Biochemist: The starting design is a nanobody against a helix-turn-helix transcriptional regulator from Enterobacteriaceae.

Target: MNNKKETCYIKAHIERHDITVHVWISASLTEAECSVLELLLKGYNITQISKSRFRSIKTVSFQKYKIYKKLGIHNDITFWVDISLSPYVRIKFSGKDSTFKKCILPCPNYISMQ

Starting design: QVQLQESGGGLVQPGSSLRLSCAASGFTFEDYGMHWVRQAPGKGPEWVSSISGDADFINYATSVKGRFSISRDNPSKTLYLQMNSLRPEDSAVYYCARGSKYISGRDPSKYKYRGQGTQVTVSS

In silico complex, binder last:
């Protein structure tokens, strides 16, 4: 069994929706890049990430650029669409109340497009 | 400072069961995947089992699948390995190891932290 392939797994709790997003990434991210991506998933901007990680804005911006290139994310505006459709990423949502309330707005049919 | 301390090993007969424990401190236990690794005399380290931080994902080496069960109790910061139907080839020093926070793999050489180990000897 070949088990040398490494994967990044991120579990991020989104406080404003009381929901957890689970992200599996087959692309070769570093530990630092995975940490930055967790904060991006939570909606943090570069300044907030810089403060949280004790790294310069320049360093964080470069790490974000590397993440975006590796995962096929074009910009901040398209972040969620691009990461959800990335061939390197699998996403699952779970939470305390994972029922009908998550689809109060019209649910996009993007999961069936996979 | 990350600390891992294994216990529960011993000398048992083939077919017996043992439950190993690993007490963790010095880090946010639930944020990290944990691993069991074993090393027999004259052999390199062998990956045995892994469990994700929230215990949603569990993997076993083929040599132990169906006989061993990994679990964790995040409130008490303890990792477990229930070993059933023990065989002489399971004899080794067993180590718990902390994975990285995000990246998981089965290569024991990439685990930065492990305990001192607990000896398991299966002999008739």
């Amino acid at each position: 069994m070949n088990n040398k392939k490494e994967t990044c797994y991120i579990k991020a709790h989104i406080e404003r929706h009381d929901i957890t997003v689970h992200v599996w990434i087959s692309a070769s991210l570093t530990e630092a890049e995975c940490s930055v991506l967790e904060l991006l998933l939570k909606g943090y901007n570069i300044t907030q990430i810089s403060k949280s990680r004790f790294r310069s804005i320049k360093t964080v911006s470069f790490q974000k650029y590397k993440i975006y290139k590796k995962l096929g994310i074009h910009n901040d505006i398209t972040f969620w669409v691009d990461i959800s459709l990335s061939p390197y990423v699998r996403i699952k949502f779970s939470g305390k109340d994972s029922t009908f309330k998550k689809c109060i707005l019209p649910c996009p049919n993007y999961i069936s497009m996979q | 400072q990350v600390q891992l301390q294994e216990s529960g090993g011993g000398l048992v007969q083939p077919g017996s069961s043992l439950r190993l424990s690993c007490a963790a401190s010095g880090f946010t236990f639930e944020d990290y995947g944990m691993h069991w690794v074993r090393q027999a005399p004259g052999k390199g380290p062998e990956w045995v089992s892994s469990i994700s931080g929230d215990a949603d994902f569990i993997n076993y080496a083929t040599s132990v699948k169906g006989r061993f069960s990994i679990s964790r109790d995040n409130p008490s910061k303890t990792l477990y390995l229930q070993m059933n139907s023990l065989r002489p080839e399971d004899s080794a020093v067993y180590y718990c190891a902390r994975g990285s926070k995000y990246i998981s793999g089965r290569d024991p050489s990439k685990y930065k932290y492990r305990g001192q180990g607990t000896q398991v000897t299966v002999s008739s």

How does it sit on the target?

Structural biologist: Mostly through CDR3. Numbering each chain sequentially, with no antibody scheme, binder Tyr102 and Ser104 form backbone hydrogen bonds with Tyr9 and Thr7 in a target strand. Binder Tyr102 and Ile103 also lie against the target helix carrying Glu31 and Cys34, and binder Ser100 hydrogen-bonds to that glutamate. Binder Lys110 forms a salt bridge with target Glu6, while Phe57 in CDR2 rests on target Trp24. Every structure and binding outcome here is computed, not measured.

Biochemist: The first trial puts serine in place of binder Gly105, in CDR3. Does it gain or lose affinity?

Structural biologist: It gains predicted affinity and becomes the best design so far. Glycine only grazes target Glu6, whereas serine settles against it. That added contact may outweigh the loss of one between binder Arg106 and target Asn3.

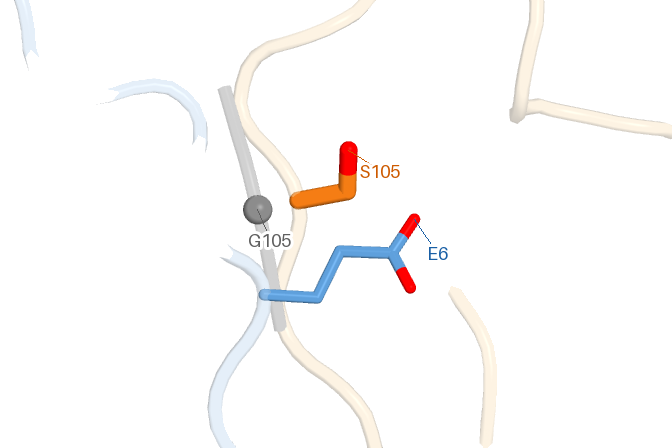
Serine in place of Gly105 near target Glu6, with the old residue gray, the new side chain orange and target residues blue. Only one of the repeated predictions is pictured each time, with dashes for its possible hydrogen bonds; only those that persist from model to model count as bonds in the text.

Biochemist: Does glycine in place of Ala55, in CDR2, make a weaker binder?

Structural biologist: No, predicted binding is about unchanged. Neither residue keeps a consistent contact with the target, so the methyl group seems dispensable. The best design so far stays as it is.

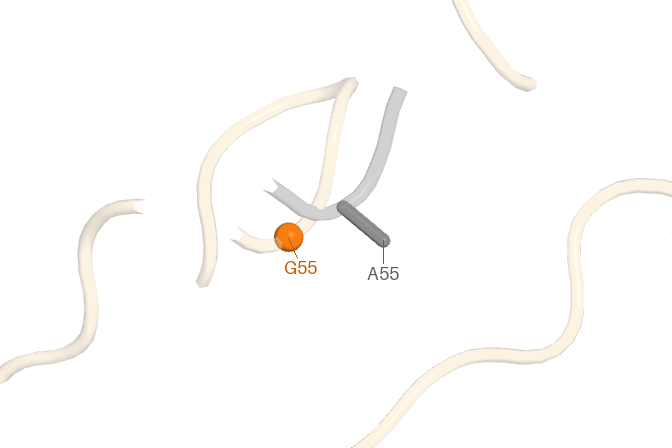
Glycine in place of Ala55, with no target residue near enough to draw.

Biochemist: True or false: phenylalanine in place of Tyr102, with threonine in place of Ile103, would outperform the best design so far.

Structural biologist: False, it is predicted to do far worse, and cannot be placed reliably on the target. Phenylalanine lacks the hydroxyl that can bond to target Glu38, and threonine offers less hydrophobic surface to target Thr30 and Cys34. Either mutation, or both, could be responsible.

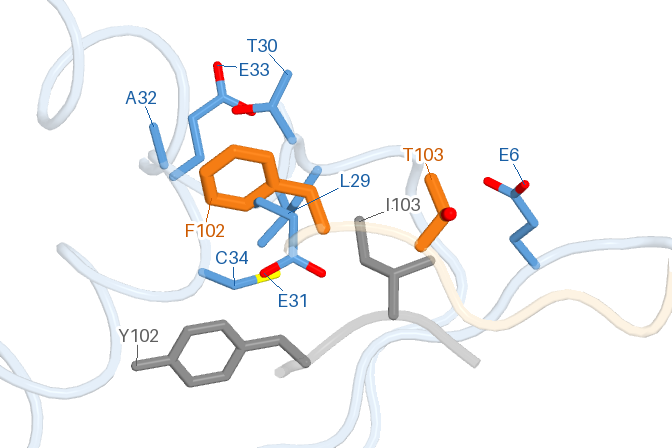
Phenylalanine in place of Tyr102 and threonine in place of Ile103, overlaid on the earlier pose near target Thr30, Glu31 and Cys34.

Biochemist: If leucine in place of Tyr102 were the only difference, would binding remain the same?

Structural biologist: No, predicted binding falls sharply, with no trustworthy pose to inspect. Tyrosine spans target Ile10 in the strand and Glu31, Cys34, Ser35 and Glu38 in the helix. Leucine presumably lacks the shape and polar tip to match it.

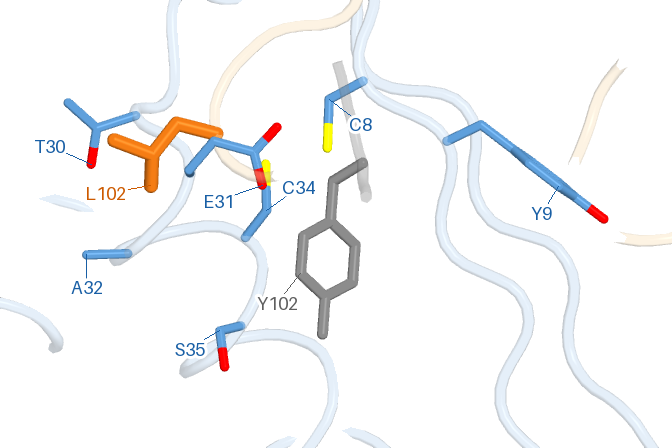
Leucine in place of Tyr102, overlaid on the earlier pose near target Tyr9, Glu31 and Cys34.

Biochemist: What is your best estimate for histidine in place of Tyr102?

Structural biologist: It weakens binding, by this prediction. Histidine keeps the backbone pairing and most of the packing, and hydrogen-bonds to target Glu31 and Glu38. It no longer packs against Glu38, however, so the smaller ring may fill the site less well.

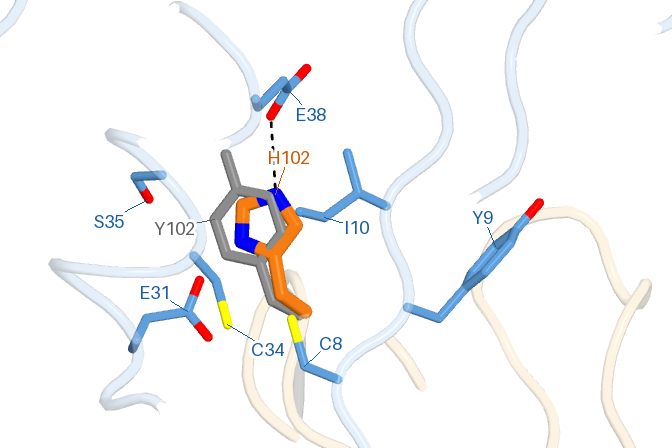
Histidine in place of Tyr102 near target Ile10, Glu31 and Glu38.

Biochemist: Does glycine in place of Ala55, combined with leucine in place of Ser104, gain or lose affinity?

Structural biologist: It gains predicted affinity, and both mutations carry forward. Leu104 keeps the backbone bond to target Thr7, and Gly55 still has no lasting contact. Elsewhere, binder Ser52 now meets target Tyr9, and binder Phe57 reaches Thr7. Since the glycine alone changes little, leucine is the likelier cause, perhaps by adjusting how the loops sit, but it is not tested separately.

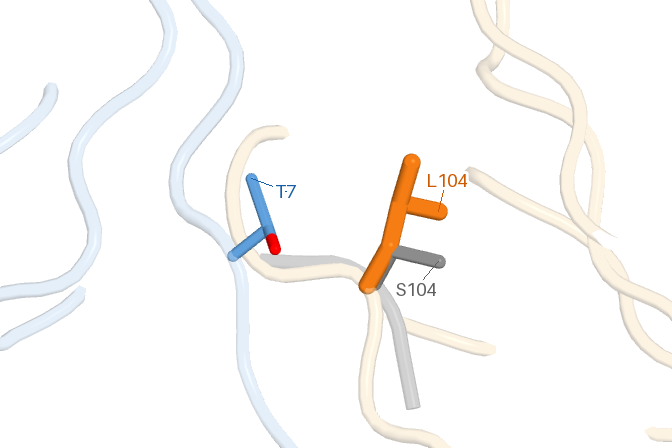
Leucine in place of Ser104 beside target Thr7.

Biochemist: Does asparagine in place of Phe57, with leucine in place of Tyr102, make a weaker binder?

Structural biologist: Yes, far weaker in the prediction, which yields no dependable pose. The variant gives up the ring covering target Thr7, Tyr9 and Trp24, as well as the one reaching the helix. Leu102 is already damaging alone, so the asparagine's share is unclear.

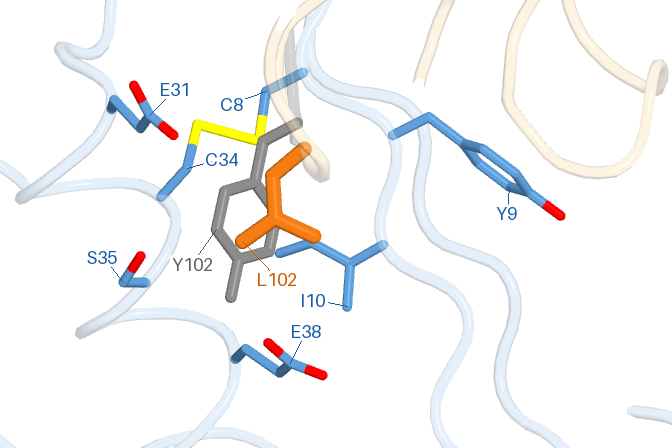
Leucine in place of Tyr102 near target Ile10, Cys34 and Glu38.

Biochemist: True or false: arginine in place of Ile103 would outperform the best design so far.

Structural biologist: False, it is expected to underperform. Arginine gains a salt bridge with target Glu31 and a hydrogen bond to the backbone of target Leu29, but loses isoleucine's packing against Thr30, Glu31 and Cys34. Binder Ser52 and Phe57 lose contacts too. A compact hydrophobic fit seems to matter more here than charge pairing.

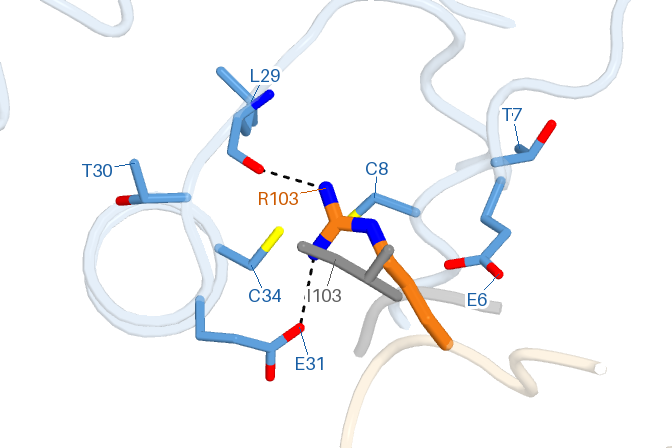
Arginine in place of Ile103 near target Cys8, Leu29 and Glu31.

Biochemist: With only tyrosine in place of Ser105, would binding remain the same?

Structural biologist: No, it is predicted to decrease. Tyrosine still touches target Glu6 and adds a hydrogen bond to target Glu31, but binder Phe57, Tyr102 and Ile103 all lose some packing. The bulky ring may nudge the interface out of its fit.

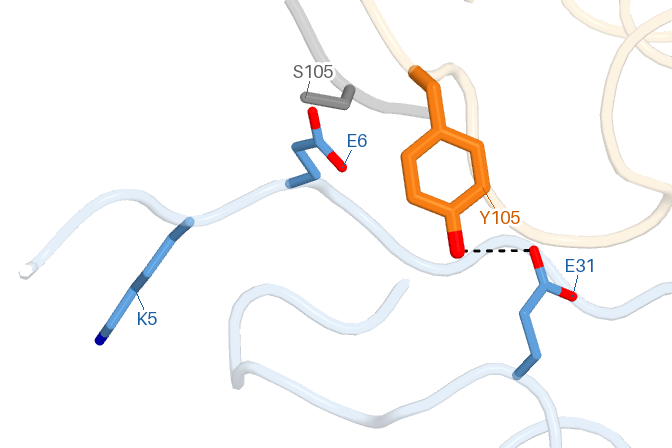
Tyrosine in place of Ser105 near target Lys5, Glu6 and Glu31.

Biochemist: Would you estimate that leucine in place of Phe57, with histidine in place of Lys110, strengthens, weakens or preserves binding?

Structural biologist: It greatly weakens modelled binding. Leucine keeps target Tyr9 and Trp24 but misses Thr7, and histidine reduces the salt bridge with target Glu6 to a hydrogen bond. Binder Arg106 also lets go of target Lys5. New contacts from binder Asp56 and Ser105 apparently cannot compensate, and the trial does not separate the mutations' effects.

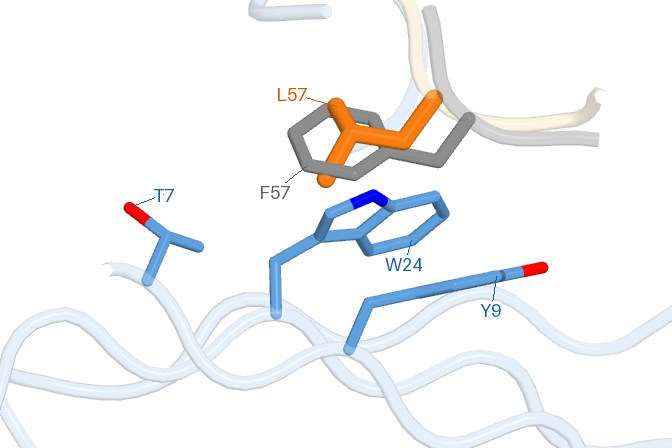
Leucine in place of Phe57 near target Thr7, Tyr9 and Trp24.

Biochemist: Does valine in place of Tyr102 gain or lose affinity?

Structural biologist: It loses predicted affinity. The backbone bond to target Tyr9 survives, as does packing against Glu31 and Cys34, but the short side chain misses Ile10, Ser35 and Glu38. Valine's preference for extended backbones might explain why its penalty is milder than leucine's, although the parent designs differ.

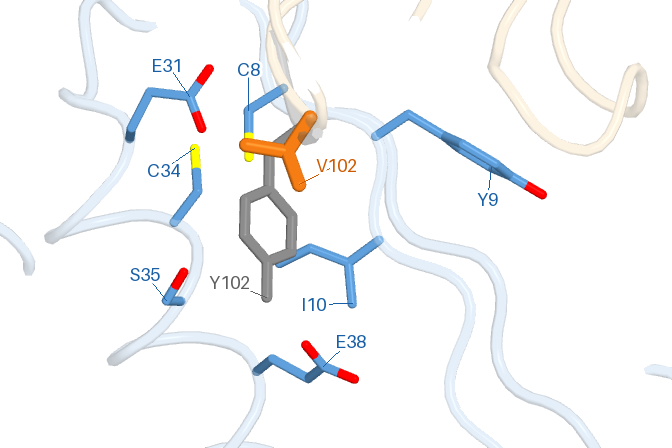
Valine in place of Tyr102 near target Tyr9, Glu31 and Cys34.

Biochemist: Does glutamine in place of Asp56, in CDR2, make a weaker binder?

Structural biologist: Yes, much weaker, as computed. In the best design so far, Asp56 forms a salt bridge with target Lys11. Neutral glutamine finds no stable partner, and binder Ser52, Phe57 and Tyr102 lose some packing, suggesting that the charge pair helps seat the nanobody.

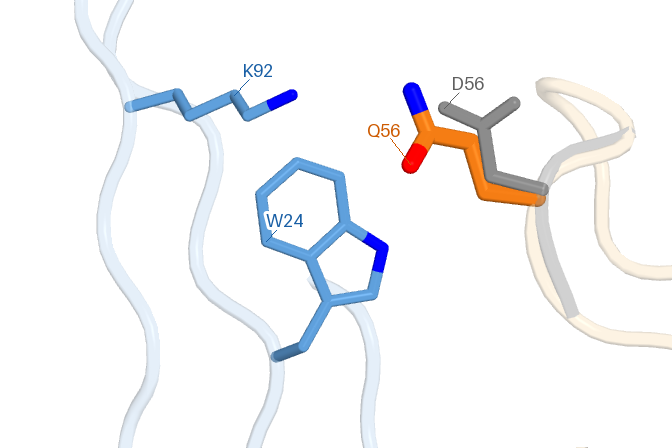
Glutamine in place of Asp56, with the old binder overlaid on the new pose and target Trp24 and Lys92 drawn.

Biochemist: True or false: methionine in place of Phe57 would outperform the best design so far.

Structural biologist: False, it is predicted to bind less well. Methionine touches the same target residues, Thr7, Tyr9 and Trp24, so the contacts do not explain the drop. A rigid ring may suit that aromatic patch better than a flexible chain.

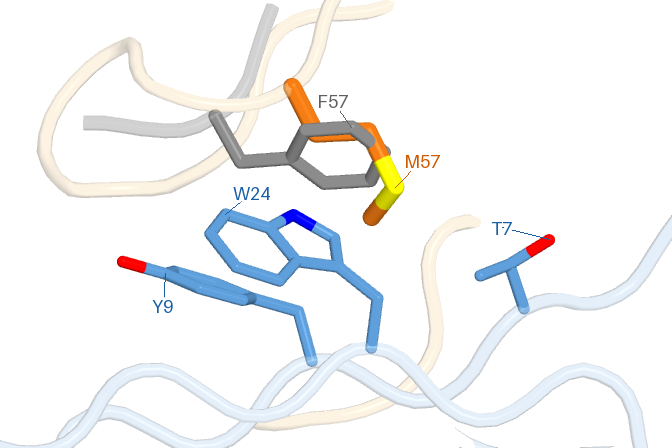
Methionine in place of Phe57 near target Thr7, Tyr9 and Trp24.

Biochemist: With lysine in place of both Arg106 and Asp107, in CDR3, would binding remain the same?

Structural biologist: No, predicted binding decreases. Arg106 hydrogen-bonds to the backbone of target Lys4 and Lys5, and Asp107 brushes Lys5, whereas the new lysines merely skim target Glu6. Extra positive charge beside the target's lysines is plausibly unfavorable, though neither mutation is isolated.

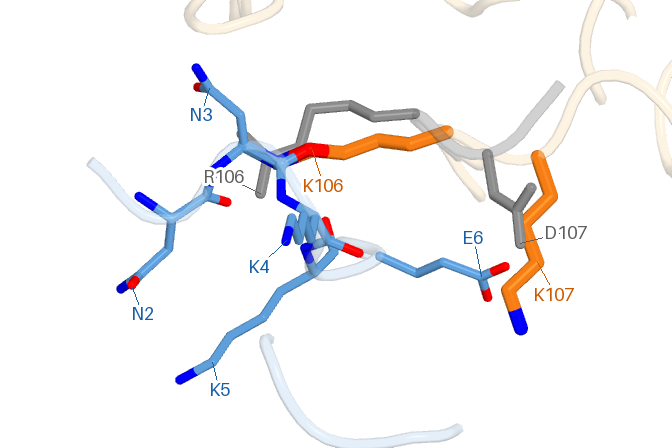
Lysine in place of Arg106 and Asp107 near target Lys4, Lys5 and Glu6.

Biochemist: What is your best estimate for aspartate in place of Arg106?

Structural biologist: It strengthens predicted binding and carries forward. Aspartate keeps the backbone pairing with target Lys5, trades the bond to Lys4's backbone for one to Lys5's, and nestles against both lysines. Binder Asp107 now contacts Lys4 too. Negative charge probably suits this basic stretch, even without a modelled salt bridge.

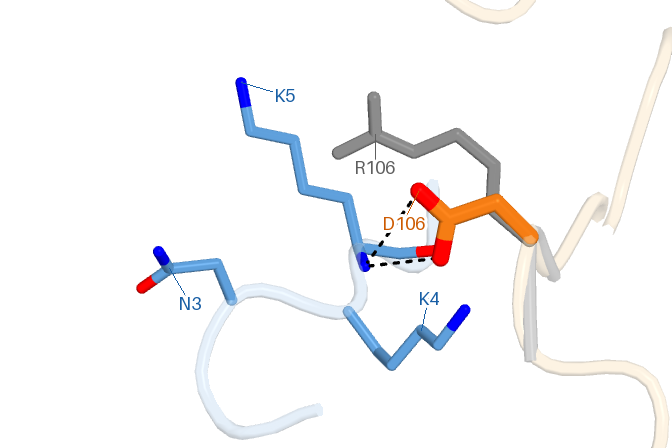
Aspartate in place of Arg106 near target Asn3, Lys4 and Lys5.

Biochemist: Does tyrosine in place of Gly53, in CDR2, gain or lose affinity?

Structural biologist: It gains predicted affinity and is kept. Glycine has no persistent target contact, while tyrosine lies against target Tyr9 and hydrogen-bonds to the backbone of target Lys11. It appears to extend the interface along the strand.

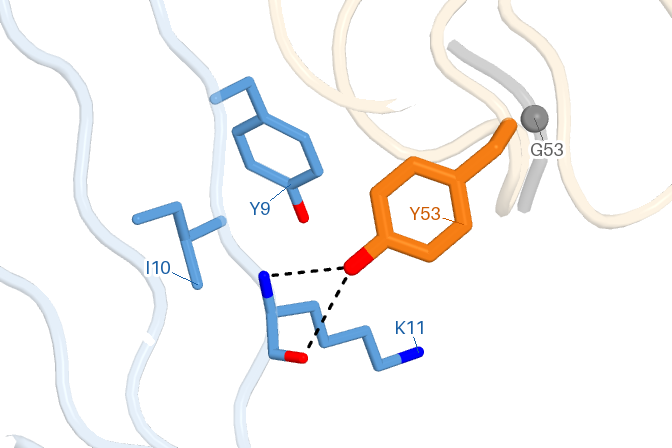
Tyrosine in place of Gly53 near target Tyr9, Ile10 and Lys11.

Biochemist: Which design ranks highest overall?

Structural biologist: The one carrying Tyr53, Gly55, Leu104, Ser105 and Asp106. It is predicted to bind far better than the start, with a confidently modelled interface.

Final design: QVQLQESGGGLVQPGSSLRLSCAASGFTFEDYGMHWVRQAPGKGPEWVSSISYDGDFINYATSVKGRFSISRDNPSKTLYLQMNSLRPEDSAVYYCARGSKYILSDDPSKYKYRGQGTQVTVSS

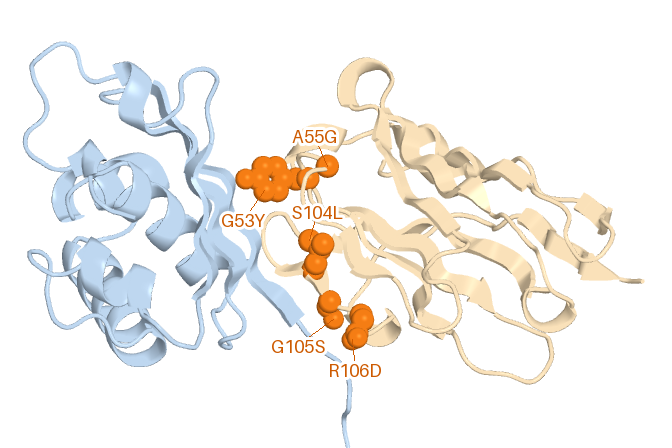
The final complex, with the target pale blue, the binder pale orange and side chains that differ from the start as orange spheres.

Biochemist: What does this target want from a binder?

Structural biologist: The predictions favor a CDR3 whose backbone pairs with target Lys5, Thr7 and Tyr9, presenting tyrosine at 102 and a compact hydrophobic isoleucine at 103 to the helix. A small serine suits 105, and leucine probably helps at 104. In CDR2, they favor aromatic rings at 53 and 57 around target Tyr9 and Trp24.

They also favor complementary charges: binder Asp56 at target Lys11, joined in the final model by Asp54, binder Asp106 beside target Lys4 and Lys5, and probably binder Lys110 at target Glu6. They disfavor smaller residues at 102, arginine at 103, a bulky ring at 105, loss of the charge at 56 or the ring at 57, and added positive charge around 106 and 107.